Student: How does a small helical binder cover exposed hydrophobic side chains while accommodating the charged and polar groups among them? That is the problem posed by this target, a Lachnospiraceae helix-turn-helix transcriptional regulator.

The target sequence: RFIKKCLLKCLKLRYHYSKEDYEELLVNYLKHLLIMLHRLDSHKPKGKNRLLMEEMDSAVRYFHENYTKAISIEEYATEHHMSISWFIRNFKEYTEATPTQYIQSLRISNAQTLLETTNYNVSEIAQILGYDDPFYFSRVFKKQSGLSPSEFRKQLQQDT

The starting 63-residue minibinder: MDEKLLRYFIRKIKELIKEYEELEEKDGEESSERKQEKYLIKLKQLIYDFESFIKIIREAEEE

Co-folded model of the target and the binder:
Amino acid sequence: RFIKKCLLKCLKLRYHYSKEDYEELLVNYLKHLLIMLHRLDSHKPKGKNRLLMEEMDSAVRYFHENYTKAISIEEYATEHHMSISWFIRNFKEYTEATPTQYIQSLRISNAQTLLETTNYNVSEIAQILGYDDPFYFSRVFKKQSGLSPSEFRKQLQQDT
Amino acid sequence: MDEKLLRYFIRKIKELIKEYEELEEKDGEESSERKQEKYLIKLKQLIYDFESFIKIIREAEEE
Repeated sequence: RFIKKCLLKCLKLRYHYSKEDYEELLVNYLKHLLIMLHRLDSHKPKGKNRLLMEEMDSAVRYFHENYTKAISIEEYATEHHMSISWFIRNFKEYTEATPTQYIQSLRISNAQTLLETTNYNVSEIAQILGYDDPFYFSRVFKKQSGLSPSEFRKQLQQDT
Repeated sequence: MDEKLLRYFIRKIKELIKEYEELEEKDGEESSERKQEKYLIKLKQLIYDFESFIKIIREAEEE
């Protein structure tokens, strides 16, 4: 209920602010929403489940900050004192994807965004997202999105 | 240019709202608390995605 109300307010912000101010206000508004929702969770029982969720959330945040570079799941787990299998199982339970799947989905989702919001060509997008080979990037993108990067951008221009 | 980015953010927020509405209607077996947990996780992921994407755009425009 509160979540829906707050998200609808985010949609209204576009009418009142400049482009650059709007981006920062949107992020800050979403952060405030998260704090409010966190307070609603303060009555949950204490325990290992809360610590587990915090560890998985830290991994998610790390992946969002670093996905444009090579990420070793083994090194991440080892550095955080977790077995690789334990990390993969609990990450999948938390996010509904393995760490490798999550990172790939993140790269492809951001590729779609770059195709929609910028004039970068396919090779430039691949490079920004950490792909050394733009042909490999195009194959992965098509496998996951159903369309090549060029076809995806063309469809966006037609489906306004 | 920045207008397309705003459309993207708005579309993502609308998708999250749709997912919330579908959970409210479809799965009467899951508790309200568990549905809310799933939304909190998705909202955090959305915030992280927005922050990282803004950083990417700023670095690309840093010329």

Tutor: All structures and effects on binding here are computed, not measured. Each mutant is compared with the parent sequence, the best design so far.

Student: Binder I17, in helix 1, touches target K4, L7 and L8, while E51, in helix 2, forms salt bridges with target K31 and R61. True or false: I17→L/E51→K changes binding very little.

Tutor: True, as predicted, so the parent sequence stays. The mutant has no reliable pose, so contacts cannot explain why the charge reversal seems tolerated.

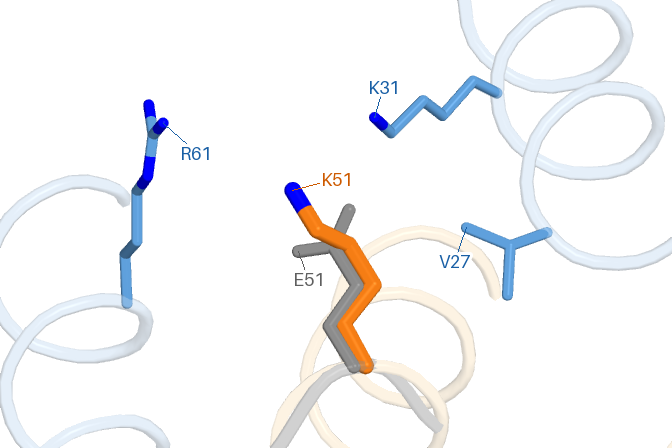
E51→K beside target V27, K31 and R61, with the old side chain gray, the new orange and target residues blue. Only one of the repeated predictions is pictured each time, with dashes for its possible hydrogen bonds; only those that persist from model to model count as bonds in the text.

Student: Binder L5 lies against target E23 and T117, and L43 against target L33. Would you expect L5→Q/L43→Q to help engagement?

Tutor: No, it should hinder it. The pose is uncertain, but polar amides may be poor replacements for one or both leucines.

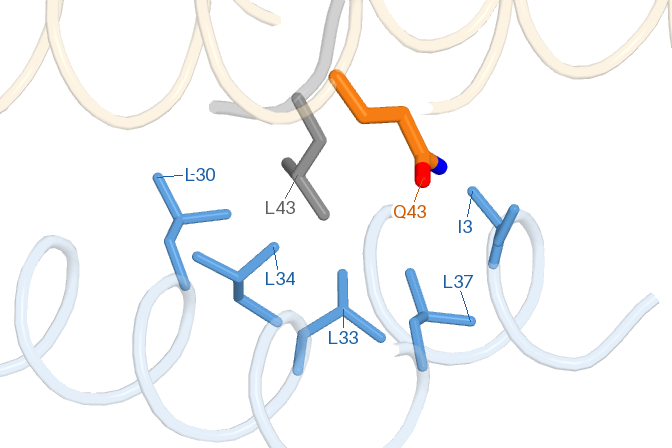
L43→Q, overlaid on the earlier pose, near target L33, L34 and L37.

Student: Binder E21 pairs with target K4, I47 touches target L30, K31 and L34, and F53 meets target T113 and L114. Does E21→D/I47→E/F53→L raise, lower or preserve binding?

Tutor: It lowers predicted binding, with no dependable pose. Placing a carboxylate among leucines is a plausible cause, though no mutation is isolated.

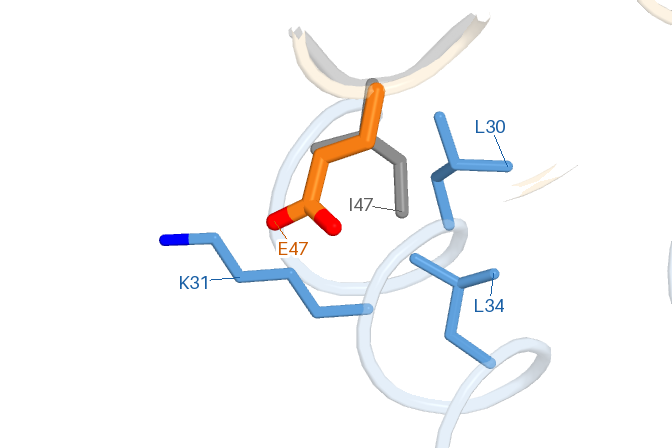
I47→E with target L30, K31 and L34.

Student: Binder Y20 touches target I3 and hydrogen-bonds to the target's R1 backbone, while E37 rests on target K44. Tell me if Y20→L/E37→Y compromises binding.

Tutor: No, predicted binding is intact, though the mutant is not kept. L20 still touches target I3, and Y37 reaches target P45 and M53, perhaps offsetting lost hydrogen bonds.

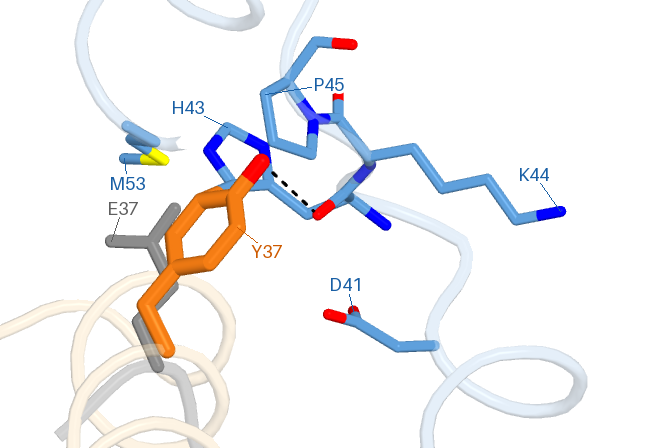
E37→Y near target K44, P45 and M53.

Student: Binder D2 touches target K19, I10 meets target L11 and R14, and L43 meets target L33. True or false: D2→G/I10→S/L43→R makes little difference.

Tutor: False; modelled binding deteriorates, and the placement is unclear. Both glutamine and arginine at binder position 43 accompany losses, suggesting a hydrophobic preference, although neither comes alone.

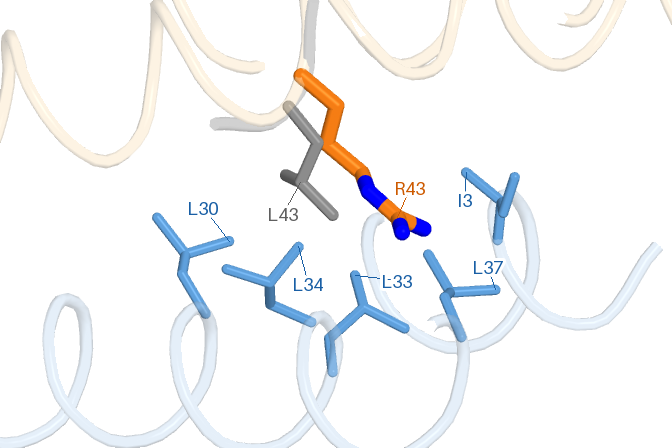
L43→R, overlaid on the earlier pose, near target L33, L34 and L37.

Student: Binder I13 nestles against target L7, C10 and L26, while S52 grazes target H64 and Y67. Should I13→V/S52→H help engagement?

Tutor: No, it is expected to hinder it. Without a trustworthy pose, lost packing from the smaller valine and crowding by histidine are both guesses.

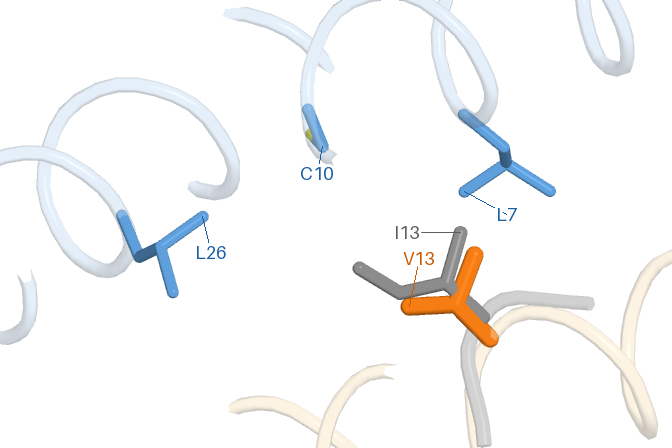
I13→V with target L7, C10 and L26.

Student: Binder I56, in helix 2, leans on target Y67. Indicate whether I56→L raises, lowers or preserves binding.

Tutor: It raises predicted binding and joins the parent sequence. L56 contacts target I128 instead. The two side chains are the same size, so moving the branch point probably improves the fit.

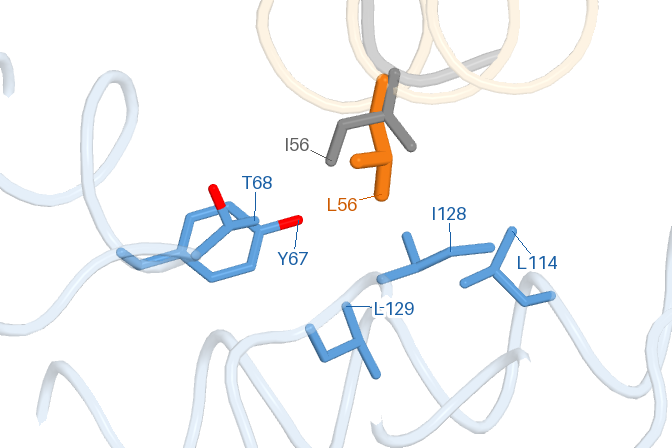
I56→L near target Y67, L114 and I128.

Student: Binder Q45 contacts target Y102, and A60 contacts target Y120. Tell me if Q45→E/A60→K compromises binding.

Tutor: It doesn't; it strengthens it in the model, and both mutations are kept. E45 adds a hydrogen bond to target Y102, and K60 reaches target I128. A carboxylate suits a tyrosine hydroxyl, and lysine offers a long hydrocarbon stem, so either may contribute.

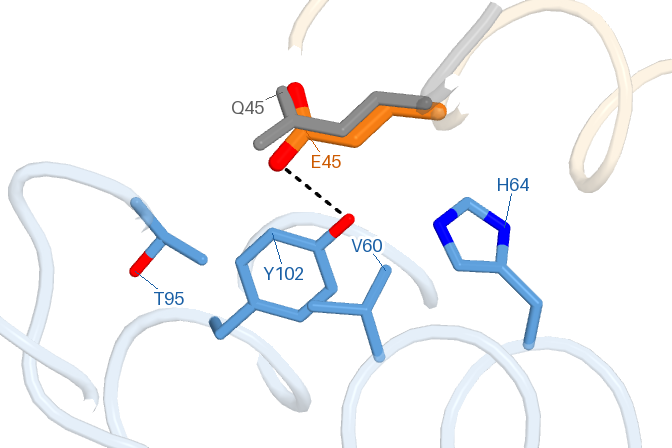
Q45→E near target V60, H64 and Y102.

Student: Binder E24, in helix 1, only brushes target R1. True or false: E24→Y changes binding very little.

Tutor: True, by prediction, and it is not kept. Y24 finds no lasting partner, so its ring probably has little to offer here.

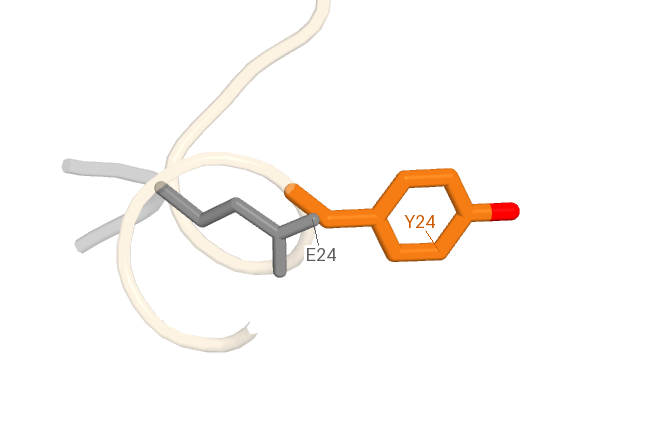
E24→Y, with the old binder overlaid on the new pose and no target residue near enough to draw.

Student: Binder K44 lies against target L34. Would you expect K44→I to help engagement?

Tutor: No, it should hinder it. I44 only skims target D57, the binder shifts, and helix 1 loses contacts. Lysine's flexible stem may fit where branched isoleucine cannot, even beside a leucine.

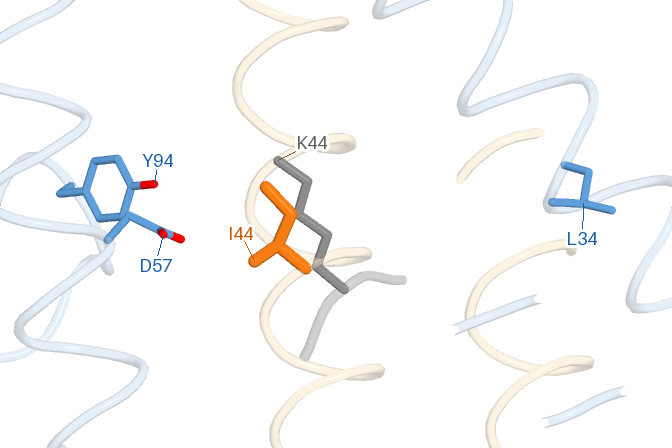
K44→I with target L34, D57 and Y94.

Student: Binder K38 has no stable partner, F50 touches target L30, and F53 touches target T113 and L114. Does K38→R/F50→Y/F53→L raise, lower or preserve binding?

Tutor: It raises computed binding and becomes the parent sequence. In a shifted pose, L53 adds target N110 to its neighbours, R38 grazes target E96, and Y50 has no persistent contact. The credit cannot be divided, but F53→L also appeared in the weaker mutant containing I47→E, which suggests its companions caused that loss.

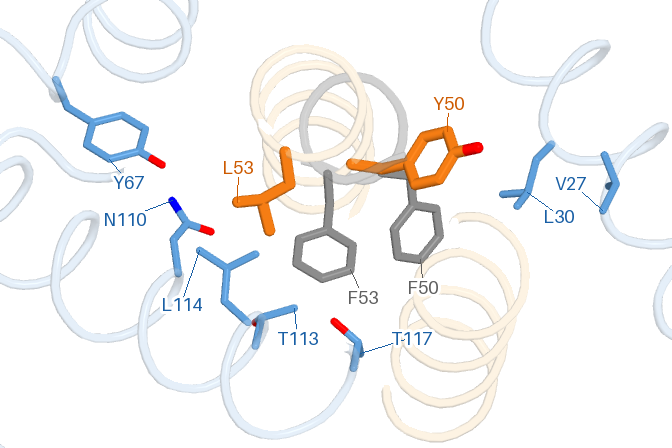
F50→Y/F53→L with target L30, N110, T113 and L114.

Student: Binder L40 touches target I3 and L37, and E45 hydrogen-bonds to target Y102. Tell me if L40→M/E45→D compromises binding.

Tutor: Yes, predicted binding is compromised. Yet D45 keeps the hydrogen bond, and M40 keeps its neighbours while adding target L40. The contacts don't explain this loss.

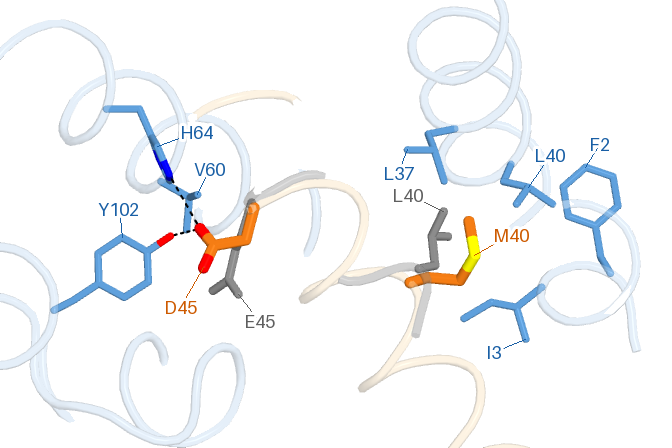
L40→M/E45→D with target I3, L37, L40 and Y102.

Student: Binder Y48 hydrogen-bonds to target D57 and lies across V60, R61 and H64. Binder K60 now touches target Y120, E124 and I128. True or false: Y48→D/K60→A changes binding very little.

Tutor: False; predicted binding deteriorates sharply, and no credible pose emerges. Aspartate removes the ring and may repel target D57, while alanine gives up lysine's reach. Either or both could be responsible.

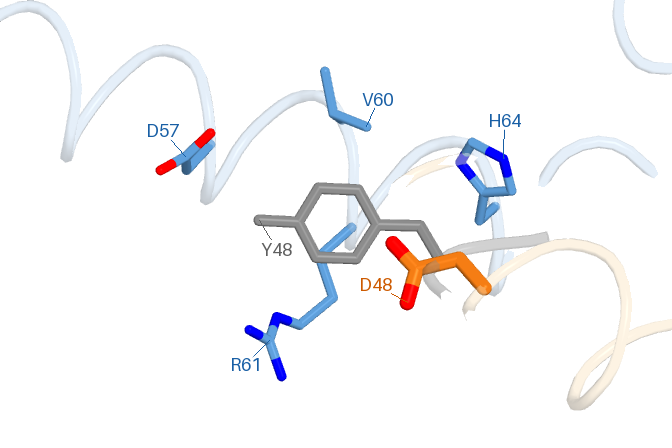
Y48→D with target D57, V60, R61 and H64.

Student: Binder K4 touches target T117, and D49 hydrogen-bonds to target H64. Would you expect K4→R/D49→K to help engagement?

Tutor: Yes, it should help, and both are carried forward. As the pose moves, R4 hydrogen-bonds to target N119 and the T117 backbone, and K49 to target S109 and T113. These long hydrogen-bond donors seem to suit a patch rich in oxygen acceptors, though their effects are not separated.

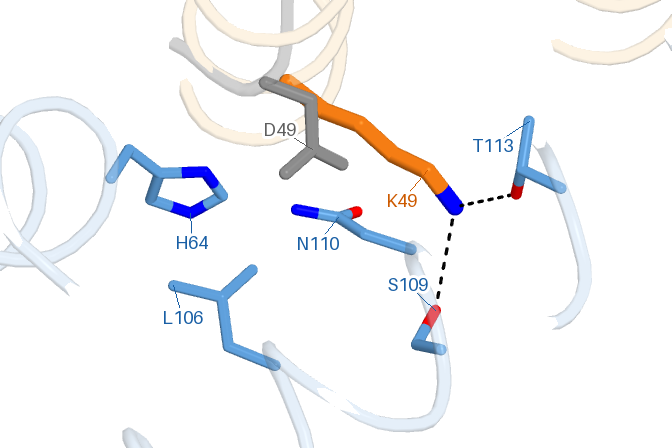
D49→K near target H64, S109, N110 and T113.

Student: Binder M1, just before helix 1, has no regular contact, and S52 now hydrogen-bonds to the backbone of target H64. Indicate whether M1→S/S52→N raises, lowers or preserves binding.

Tutor: It raises modelled binding, and both enter the parent sequence. S1 touches target T118. N52 keeps the backbone bond, settles against target H64 and Y67, and hydrogen-bonds to Y67. Its amide may span these partners better than serine does, but S1 could also contribute.

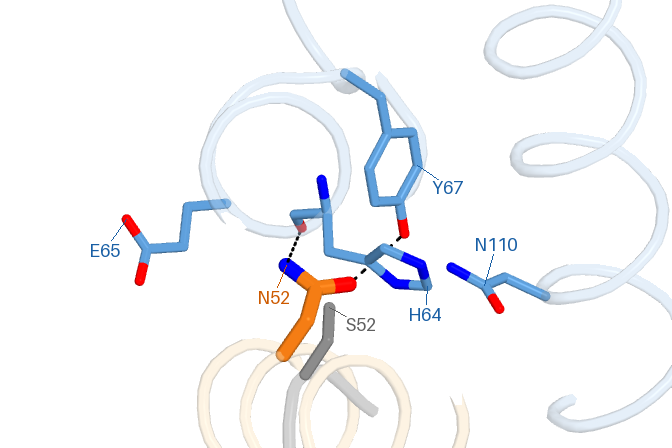
S52→N near target H64, E65 and Y67.

Student: Binder E3 brushes target K19, I17 now sits on target H32 and M36, and E51 has no consistent partner. Tell me if E3→Q/I17→Y/E51→Y compromises binding.

Tutor: No, expected binding is intact, and the parent sequence stays. The binder repositions, with Q3 on target K19 and E23, Y17 on target K4, L7 and L8, and Y51 hydrogen-bonded to the target's K31 backbone. This looks like an even exchange of contacts.

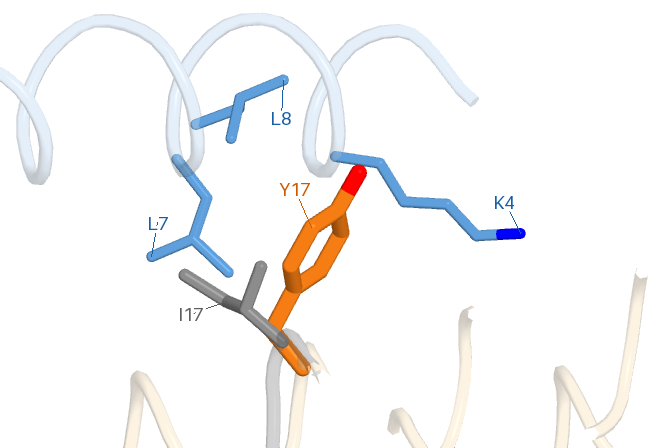
I17→Y near target K4, L7 and L8, with the old binder overlaid on the new pose.

Student: Which design is best overall?

Tutor: The one carrying M1→S/K4→R/K38→R/Q45→E/D49→K/F50→Y/S52→N/F53→L/I56→L/A60→K. It is predicted to bind far better than the start, with a confidently modelled interface.

Its sequence: SDERLLRYFIRKIKELIKEYEELEEKDGEESSERKQERYLIKLKELIYKYENLIKLIREKEEE

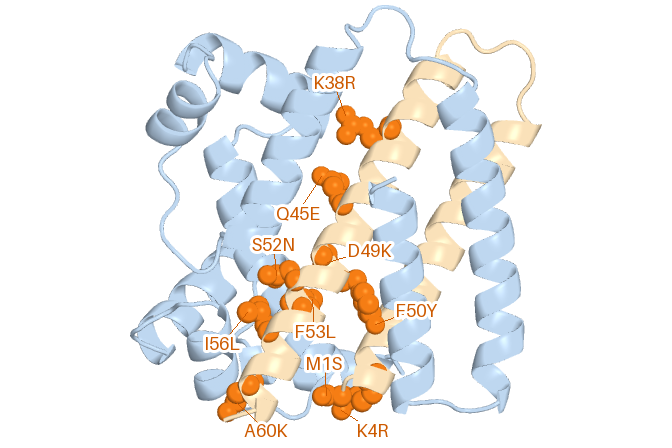
The final complex, with the target pale blue, the binder pale orange and side chains that differ from the start as orange spheres.

Student: So what does this target want from a binder?

Tutor: The predictions favor a helix 2 that mixes hydrophobic packing with well-placed hydrogen bonds. That means leucine at binder position 43 against target L33 and L37, at 53 against target L114, and at 56 against target I128. Between them, binder Y48 offers a ring and a hydroxyl near target D57, E45 a carboxylate to target Y102, K49 a long donor to target S109 and T113, and N52 an amide to target H64 and Y67.

Long basic side chains are favored near the binder's ends, with R4 reaching target T117 and N119, and K60 forming a salt bridge with target E124. Binder positions 17, 20, 24, 37 and 51 seem more tolerant.

The predictions disfavor isoleucine at binder position 44. More tentatively, because these mutations come with others, they also argue against polar residues at 43, a carboxylate at 47, and especially aspartate at 48 combined with alanine at 60.